User: The surface this antibody Fv covers is a patch of helices, loops and a short strand on a leucine-rich repeat domain-containing protein from Paenibacillus alvei.

The target sequence is: MKNLEVLNISTNEIRKIAANIKNLKELKMMDLGHNQIEAVPSEIRSLIKLKYLNLSDNKLRELLKKIGN

The starting design is: VH: EVQLQQFGAELVKPGASVKISCKASGYTFTDYSMDWVKQSHGKSLEWIGDINPYSGFIVYNQKFKGKATLTVDKSSSTAYMELRSLTSEDTAIYYCARDDLDGNSHWGQGTSVTVSS VL: DIVMTQSPSSLSVSAGEKVTMSCKSSQSLFDSDDGKNKLAWYQQKPGQPPKLLISGASTRASGVPDRFTGSGSGTDFTLTISSVQAEDLAVYYCQNNKLIYLTFGAGTKLELK

The two are predicted to dock like this:
Amino acid sequence: MKNLEVLNISTNEIRKIAANIKNLKELKMMDLGHNQIEAVPSEIRSLIKLKYLNLSDNKLRELLKKIGN
Amino acid sequence: EVQLQQFGAELVKPGASVKISCKASGYTFTDYSMDWVKQSHGKSLEWIGDINPYSGFIVYNQKFKGKATLTVDKSSSTAYMELRSLTSEDTAIYYCARDDLDGNSHWGQGTSVTVSS
Amino acid sequence: DIVMTQSPSSLSVSAGEKVTMSCKSSQSLFDSDDGKNKLAWYQQKPGQPPKLLISGASTRASGVPDRFTGSGSGTDFTLTISSVQAEDLAVYYCQNNKLIYLTFGAGTKLELK
Repeated sequence: MKNLEVLNISTNEIRKIAANIKNLKELKMMDLGHNQIEAVPSEIRSLIKLKYLNLSDNKLRELLKKIGN
Repeated sequence: EVQLQQFGAELVKPGASVKISCKASGYTFTDYSMDWVKQSHGKSLEWIGDINPYSGFIVYNQKFKGKATLTVDKSSSTAYMELRSLTSEDTAIYYCARDDLDGNSHWGQGTSVTVSS
Repeated sequence: DIVMTQSPSSLSVSAGEKVTMSCKSSQSLFDSDDGKNKLAWYQQKPGQPPKLLISGASTRASGVPDRFTGSGSGTDFTLTISSVQAEDLAVYYCQNNKLIYLTFGAGTKLELK
């Protein structure tokens, strides 16, 4: 799925963003809202085309909740 | 080859703002995110945030949200950090460093900001 | 946040001696997705920016002498200098880069007697 530009898997009980997310180099938008995610891997920063990331309503610490804005 | 150029010193008054630049050369500026790091005298390194120069996507350390604003100018391959409402606690050296994910292999020389009345 | 704890805070050794210093993380830096420990070591000499020494807990950066060895995994990491040279006088920092929110240890200062 290297050509994927939009990933919307909100409301799905996901607990982890895998480090191989970095392989989605065309990704522009990712909505992971309403899941059970506790941490955000550094590999998110390698997604050069990423403009929008929603992590609302997960299990993140307060300081990480605004990454998707 | 890869260079991050910062200028050496800023002396500023409390309550003012300062804008620090980091001019990149020797690589494709939009291919790598840029980290900003604070180092107070005699203290450790604190990560301020990371900016993606292609998309403008920013991640801030919450401690610096409202204090620091990260921007880029793609046409000049320059990253900027503005610090607002300066106090003596903002006196530090501020580095830009290229984000290679597995570490920061390239750093600017640092800009020393001194906040003094 | 992953808290990085370095010890000791300072070391004083003679040239040619072996030095070890510790970095411990509050959470595992091992990432089972790619089998790597997401830890870096930096050297900072007086008046200079940090310089990357080690990535992935054990991989030397380009140009770093063989006397610098990174080891450990999970939460416990060690930087070893096998025969200290005068030019190795610096503060050494470890860095978590597993999570998007980067954190550094407080550093270990290396001095010569």

What holds them together?

Advisor: All structures and binding outcomes here come from a predictive model, not from measurement. With each chain numbered sequentially, heavy-chain Asp50 and Asp99 form salt bridges with target Arg45, while CDR-H2 covers target Ile48 through Leu53. CDR-L3 runs along target Ala39 through Arg45, and CDR-L1 faces target Lys16, Ala19 and Glu43.

User: What happens with heavy-chain S33N and light-chain K98P?

Advisor: The modelled interface deteriorates sharply, leaving no reliable pose. Ser33 in CDR-H1 originally hydrogen-bonds to the backbone of target Arg45, and Lys98 in CDR-L3 pairs backbones with target Ser42. Proline may distort that loop, but either replacement could be responsible.

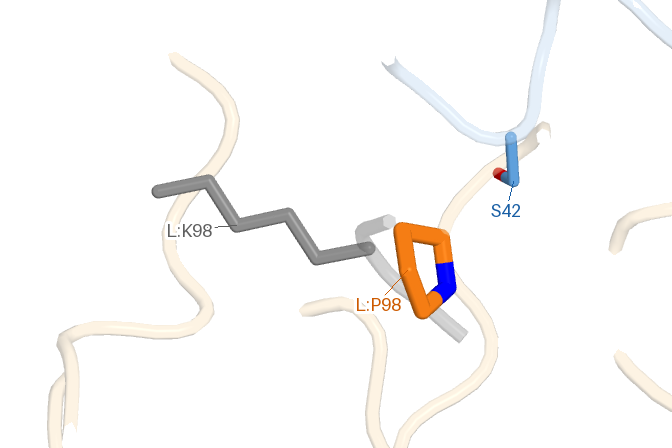
Light-chain K98P is overlaid on the earlier pose beside target Ser42, with the old side chain gray, the new one orange and the target blue. Only one of the repeated predictions is pictured each time, with dashes for its possible hydrogen bonds; the discussion ignores those that don't recur across predictions.

User: And heavy-chain L101G with light-chain K38Y?

Advisor: This is a far poorer predicted binder, and its placement is uncertain. Glycine removes the CDR-H3 side chain resting on target Ser42, Glu43 and Ser46, while tyrosine cannot reproduce the CDR-L1 salt bridge to Glu43. Both losses plausibly matter.

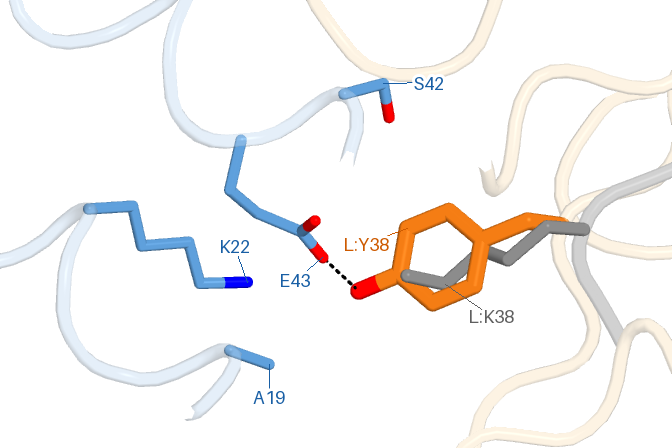
Light-chain K38Y is shown with target Ala19, Lys22, Ser42 and Glu43.

User: How about heavy-chain S55I and light-chain I100H?

Advisor: The pair is computed to be highly unfavorable, with no dependable pose. Isoleucine lacks the hydroxyl with which Ser55 in CDR-H2 can bond to the backbone of target Leu50. Polar histidine may also fit poorly where Ile100 in CDR-L3 meets target Val40, Ile44, Arg45 and Ile67.

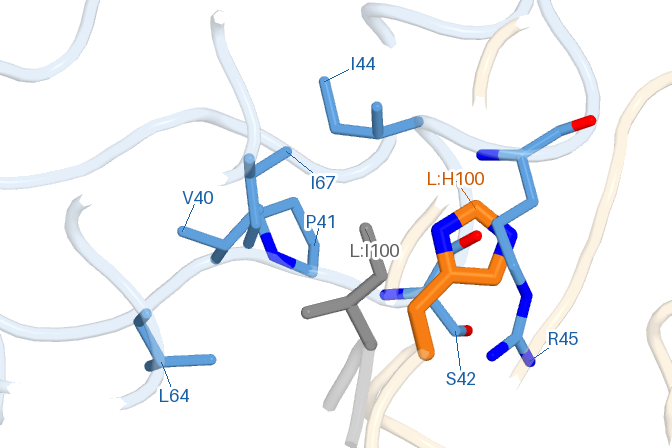
Light-chain I100H is overlaid on the earlier pose near target Val40, Ile44, Arg45 and Ile67.

User: What does heavy-chain D35L do alone?

Advisor: The modelled interface improves, making this the best design so far. Both side chains at this CDR-H1 position only graze target Arg45, so direct contact explains little. Elsewhere, heavy-chain Asp99 now packs against Arg45, and light-chain Ile100 leaves target Ile67. Perhaps leucine removes a charge that has no good partner.

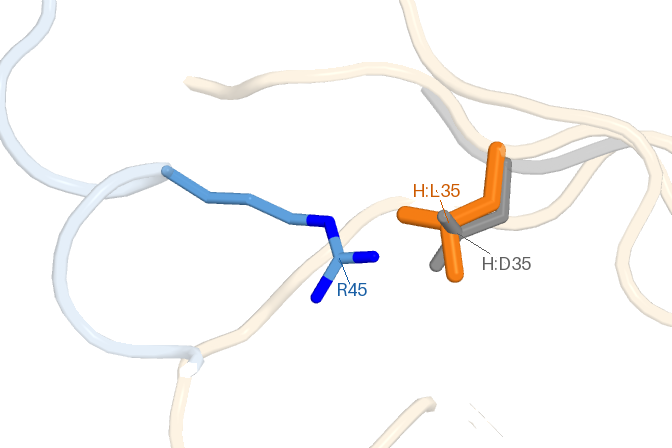
Heavy-chain D35L is shown beside target Arg45.

User: Building on that, what about heavy-chain F57Y and light-chain L102W?

Advisor: The design is inferior by the score. In CDR-H2, Tyr57 trades phenylalanine's packing on target Leu53, Ile67 and Gly68 for a hydrogen bond to the Ile67 backbone. Trp102 in CDR-L3 still touches target Arg45, but heavy-chain Ser33 loses its bond there. The new polar contact apparently fails to offset these losses.

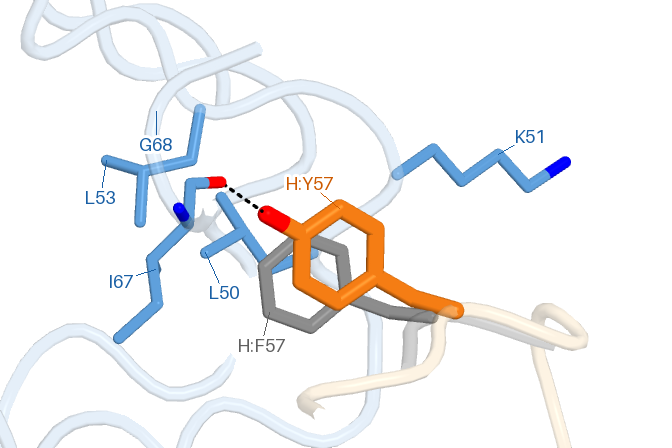
Heavy-chain F57Y is shown with target Leu50, Lys51, Leu53, Ile67 and Gly68.

User: How do heavy-chain S33T and light-chain D34L fare?

Advisor: This design is expected to be a stronger binder, and both replacements carry forward. Thr33 preserves serine's packing and backbone hydrogen bond with target Arg45. In CDR-L1, Leu34 removes a negative charge near target Glu43 and settles against target Ala19. Relieved repulsion is a likely explanation, although neither replacement is isolated.

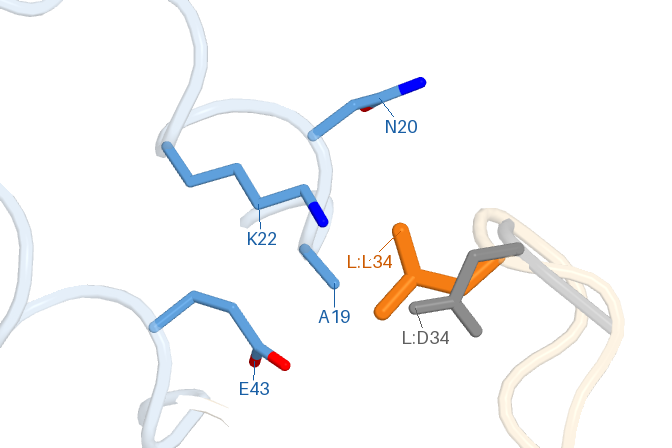
Light-chain D34L is shown with target Ala19, Asn20, Lys22 and Glu43.

User: What about heavy-chain T33M with light-chain D33E?

Advisor: It is a poorer predicted binder than the best design so far. Methionine still touches target Arg45 but loses threonine's hydrogen bond. Light-chain Glu33 retains contact with target Ala18 and Ala19, yet loses the salt bridge to Lys16, suggesting that length matters as well as charge.

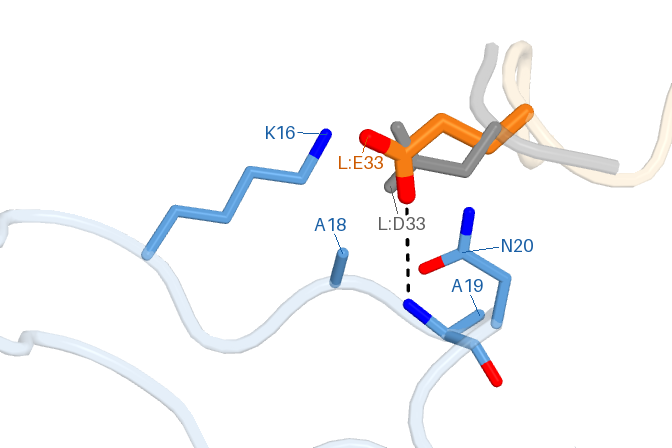
Light-chain D33E is shown with target Lys16, Ala18, Ala19 and Asn20.

User: And heavy-chain D31N together with heavy-chain D50K?

Advisor: By the score this is far inferior, and no convincing pose emerges. Asp31 in CDR-H1 only brushes target Ile48, whereas Asp50 in CDR-H2 forms a salt bridge with target Arg45. Setting a positive lysine against that arginine is the likelier cause.

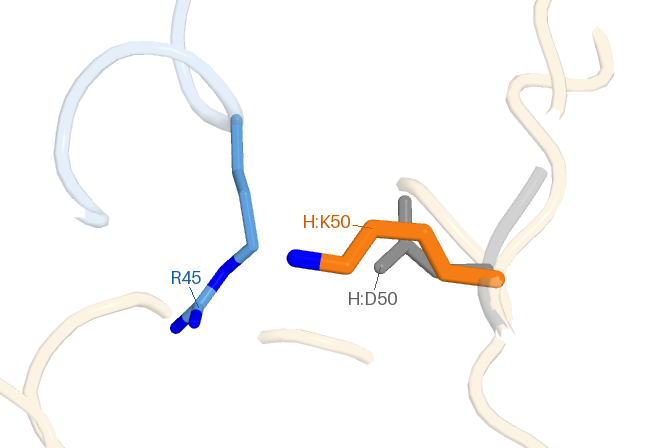
Heavy-chain D50K is shown beside target Arg45.

User: What comes of heavy-chain L35I and light-chain Y101V?

Advisor: The modelled interface is about as good as before, and neither replacement is kept. Ile35 makes fuller contact with target Arg45, and Val101 in CDR-L3 rests on target Leu63 as tyrosine does. Both positions seem to tolerate these nonpolar substitutes, though opposing effects could cancel.

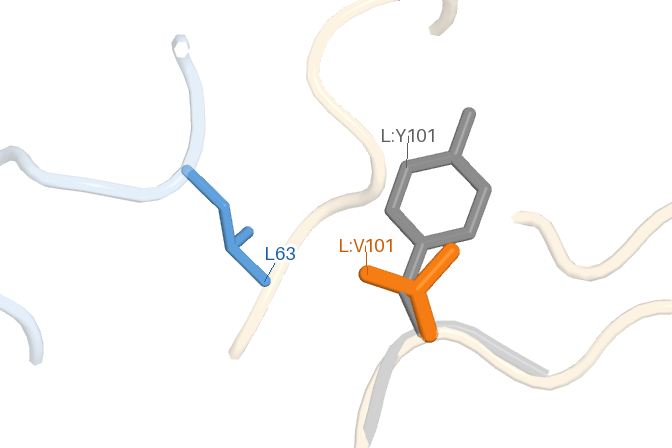
Light-chain Y101V is shown beside target Leu63.

User: How about heavy-chain S55R and light-chain I100K?

Advisor: A much weaker binder is expected. Arg55 shifts its hydrogen bond from the backbone of target Leu50 to that of Lys49, and approaches target Lys28 and Lys51. Lys100 keeps its backbone bonds but loses target Leu64 and brings its charge near Arg45. Both probably introduce repulsion.

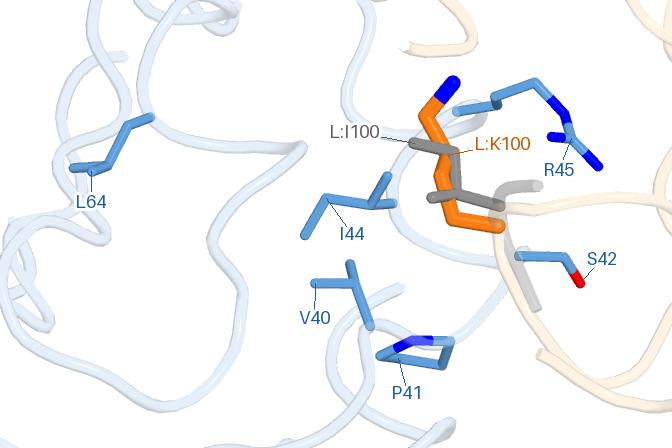
Light-chain I100K is shown with target Val40, Ile44, Arg45 and Leu64.

User: What about heavy-chain L35F and light-chain D33Y?

Advisor: These replacements are computed to be unfavorable. Phe35 presses on target Arg45, while heavy-chain Thr33 loses its hold there, possibly through crowding, and heavy-chain Phe57 leaves target Leu50. Tyr33 keeps touching target Ala18 but gives up the Lys16 salt bridge and the Ala19 backbone bond. New contact between light-chain Leu34 and target Glu43 apparently does not compensate.

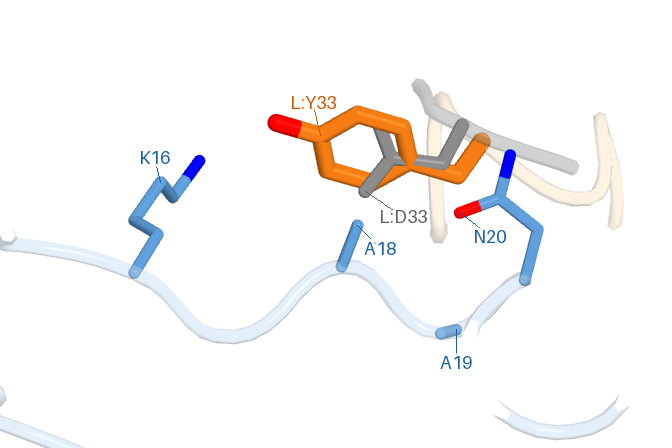
Light-chain D33Y is shown with target Lys16, Ala18, Ala19 and Asn20.

User: And heavy-chain N52I with light-chain I100Y?

Advisor: The pair is superior by the score and gives the best design so far. In CDR-H2, Ile52 gives up asparagine's backbone hydrogen bond to target Ile48 but still packs against it. Tyr100 keeps the backbone bonds to target Val40 and Arg45 and the packing on Val40 and Ile44, while exchanging Leu64 for Ser42 and Arg45. Heavy-chain Phe57 also gains target Lys51. Better packing may explain the gain, but the credit cannot be divided.

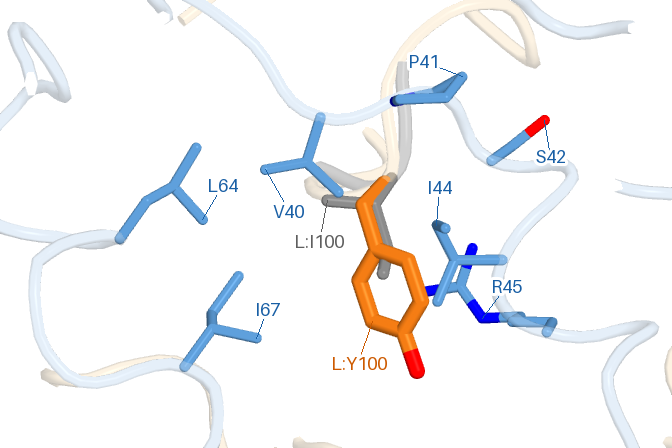
Light-chain I100Y is shown with target Val40, Ser42, Ile44, Arg45 and Leu64.

User: From there, what do light-chain D31E and D33I do?

Advisor: The modelled interface deteriorates severely, and the antibody has no trustworthy placement. Glu31 retains a negative charge at a CDR-L1 position close to target Glu43. Isoleucine cannot supply aspartate's salt bridge to target Lys16 or its side-chain bond to the Ala19 backbone. Either could destabilize the contact.

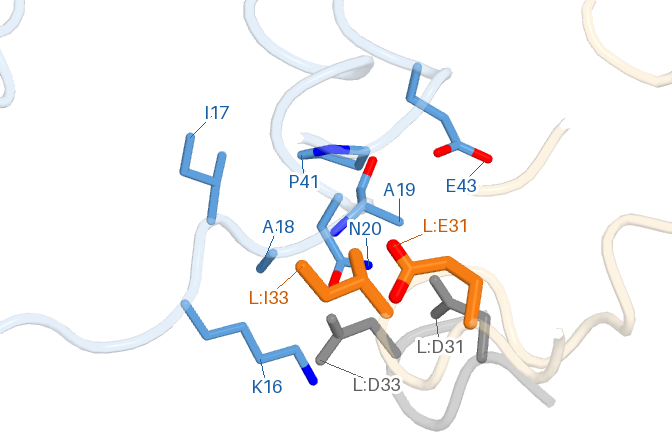
Light-chain D31E and D33I are overlaid on the earlier pose near target Lys16, Ala18, Ala19 and Glu43.

User: How do light-chain Y100L and L102G compare?

Advisor: They make a poorer predicted binder. Leu100 holds both backbone bonds but loses target Ser42 and Ile44, while Gly102 gives up leucine's contact with target Arg45. The smaller side chains probably leave this region underfilled.

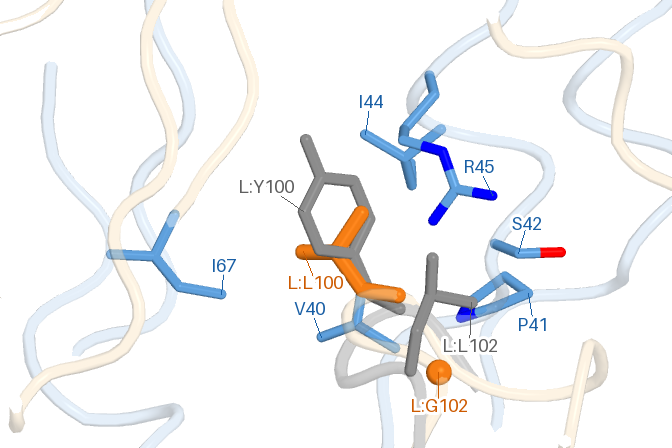
Light-chain Y100L and L102G are shown with target Val40, Ser42, Ile44 and Arg45.

User: What about heavy-chain F57W and light-chain Y100W?

Advisor: The result is inferior by the score. Trp57 adds target Ile67 to its contacts, and Trp100 loses target Ser42 but reaches Leu53 and Ile67. Light-chain Leu34 also gains target Glu43. These contacts do not explain the decline, though two large rings in the same area might crowd each other.

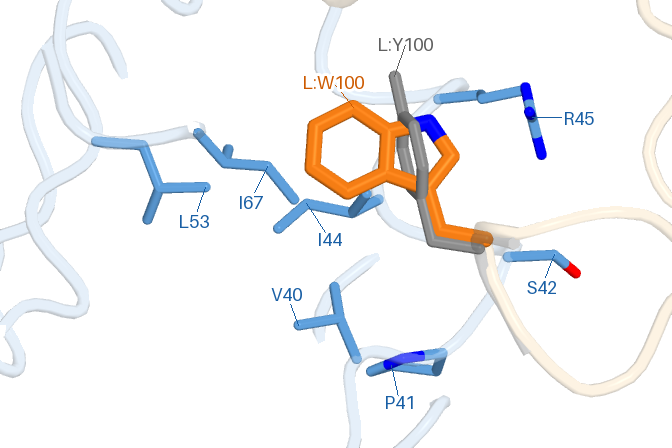
Light-chain Y100W is shown with target Val40, Ser42, Ile44, Arg45, Leu53 and Ile67.

User: And light-chain Y100D alone?

Advisor: This design is expected to be a weaker binder. Asp100 keeps the backbone bonds and packing on target Val40, but loses packing on Ser42, Ile44 and Arg45 without forming a salt bridge. Light-chain Tyr101 leaves target Leu64, while heavy-chain Gln62 gains target Lys66. Position 100 seems to need packing more than an opposite charge.

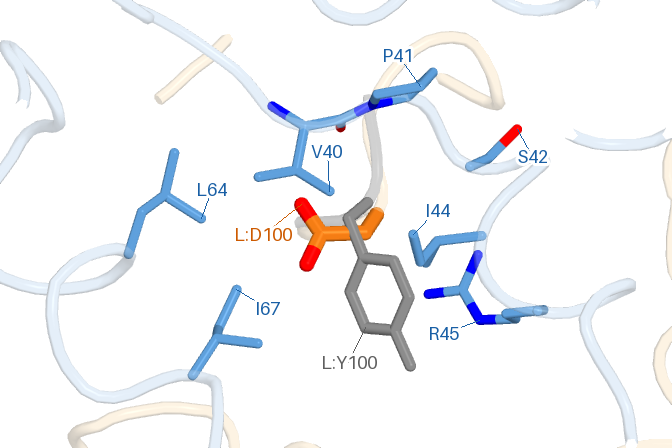
Light-chain Y100D is shown with target Val40, Ser42, Ile44 and Arg45.

User: Which design is best overall?

Advisor: It combines heavy-chain S33T, D35L and N52I with light-chain D34L and I100Y. It is a far better predicted binder than the start, with moderate confidence in the modelled interface.

Its sequence is: VH: EVQLQQFGAELVKPGASVKISCKASGYTFTDYTMLWVKQSHGKSLEWIGDIIPYSGFIVYNQKFKGKATLTVDKSSSTAYMELRSLTSEDTAIYYCARDDLDGNSHWGQGTSVTVSS VL: DIVMTQSPSSLSVSAGEKVTMSCKSSQSLFDSDLGKNKLAWYQQKPGQPPKLLISGASTRASGVPDRFTGSGSGTDFTLTISSVQAEDLAVYYCQNNKLYYLTFGAGTKLELK

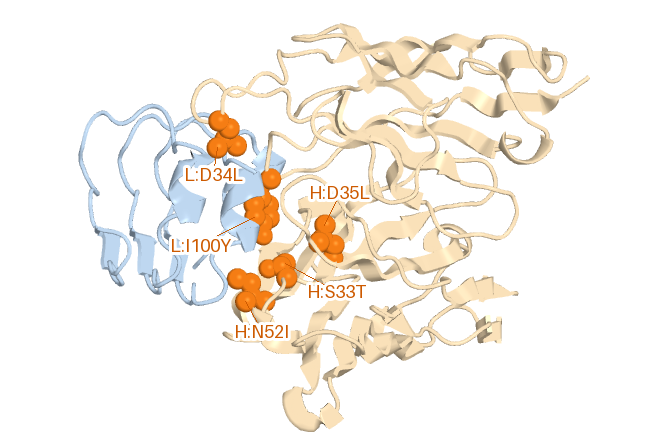
The final complex shows the target in pale blue and the binder in pale orange, with side chains that differ from the start as orange spheres.

User: What does this target want from a binder?

Advisor: The predictions favor surrounding target Arg45 with an acid at heavy-chain 50, a small hydroxyl side chain at heavy-chain 33, and aliphatic residues at heavy-chain 35 and light-chain 102. At light-chain 100 they favor tyrosine, lying across target Val40, Ser42, Ile44 and Arg45 while CDR-L3 keeps its backbone bonds.

Along target Ile48 through Leu53, they favor heavy-chain Ile52, Ser55 and Phe57. Near target Glu43, the preferred arrangement is heavy-chain Leu101, light-chain Lys38 and an uncharged light-chain Leu34, with light-chain Asp33 pairing with target Lys16.

The predictions argue against positive charges facing target Arg45 or Lys51, glycine in place of packing leucines, proline at light-chain 98, and added bulk that costs polar contacts. Most replacements come in pairs, so only the preferences for leucine over aspartate at heavy-chain 35 and tyrosine over aspartate at light-chain 100 rest on single changes.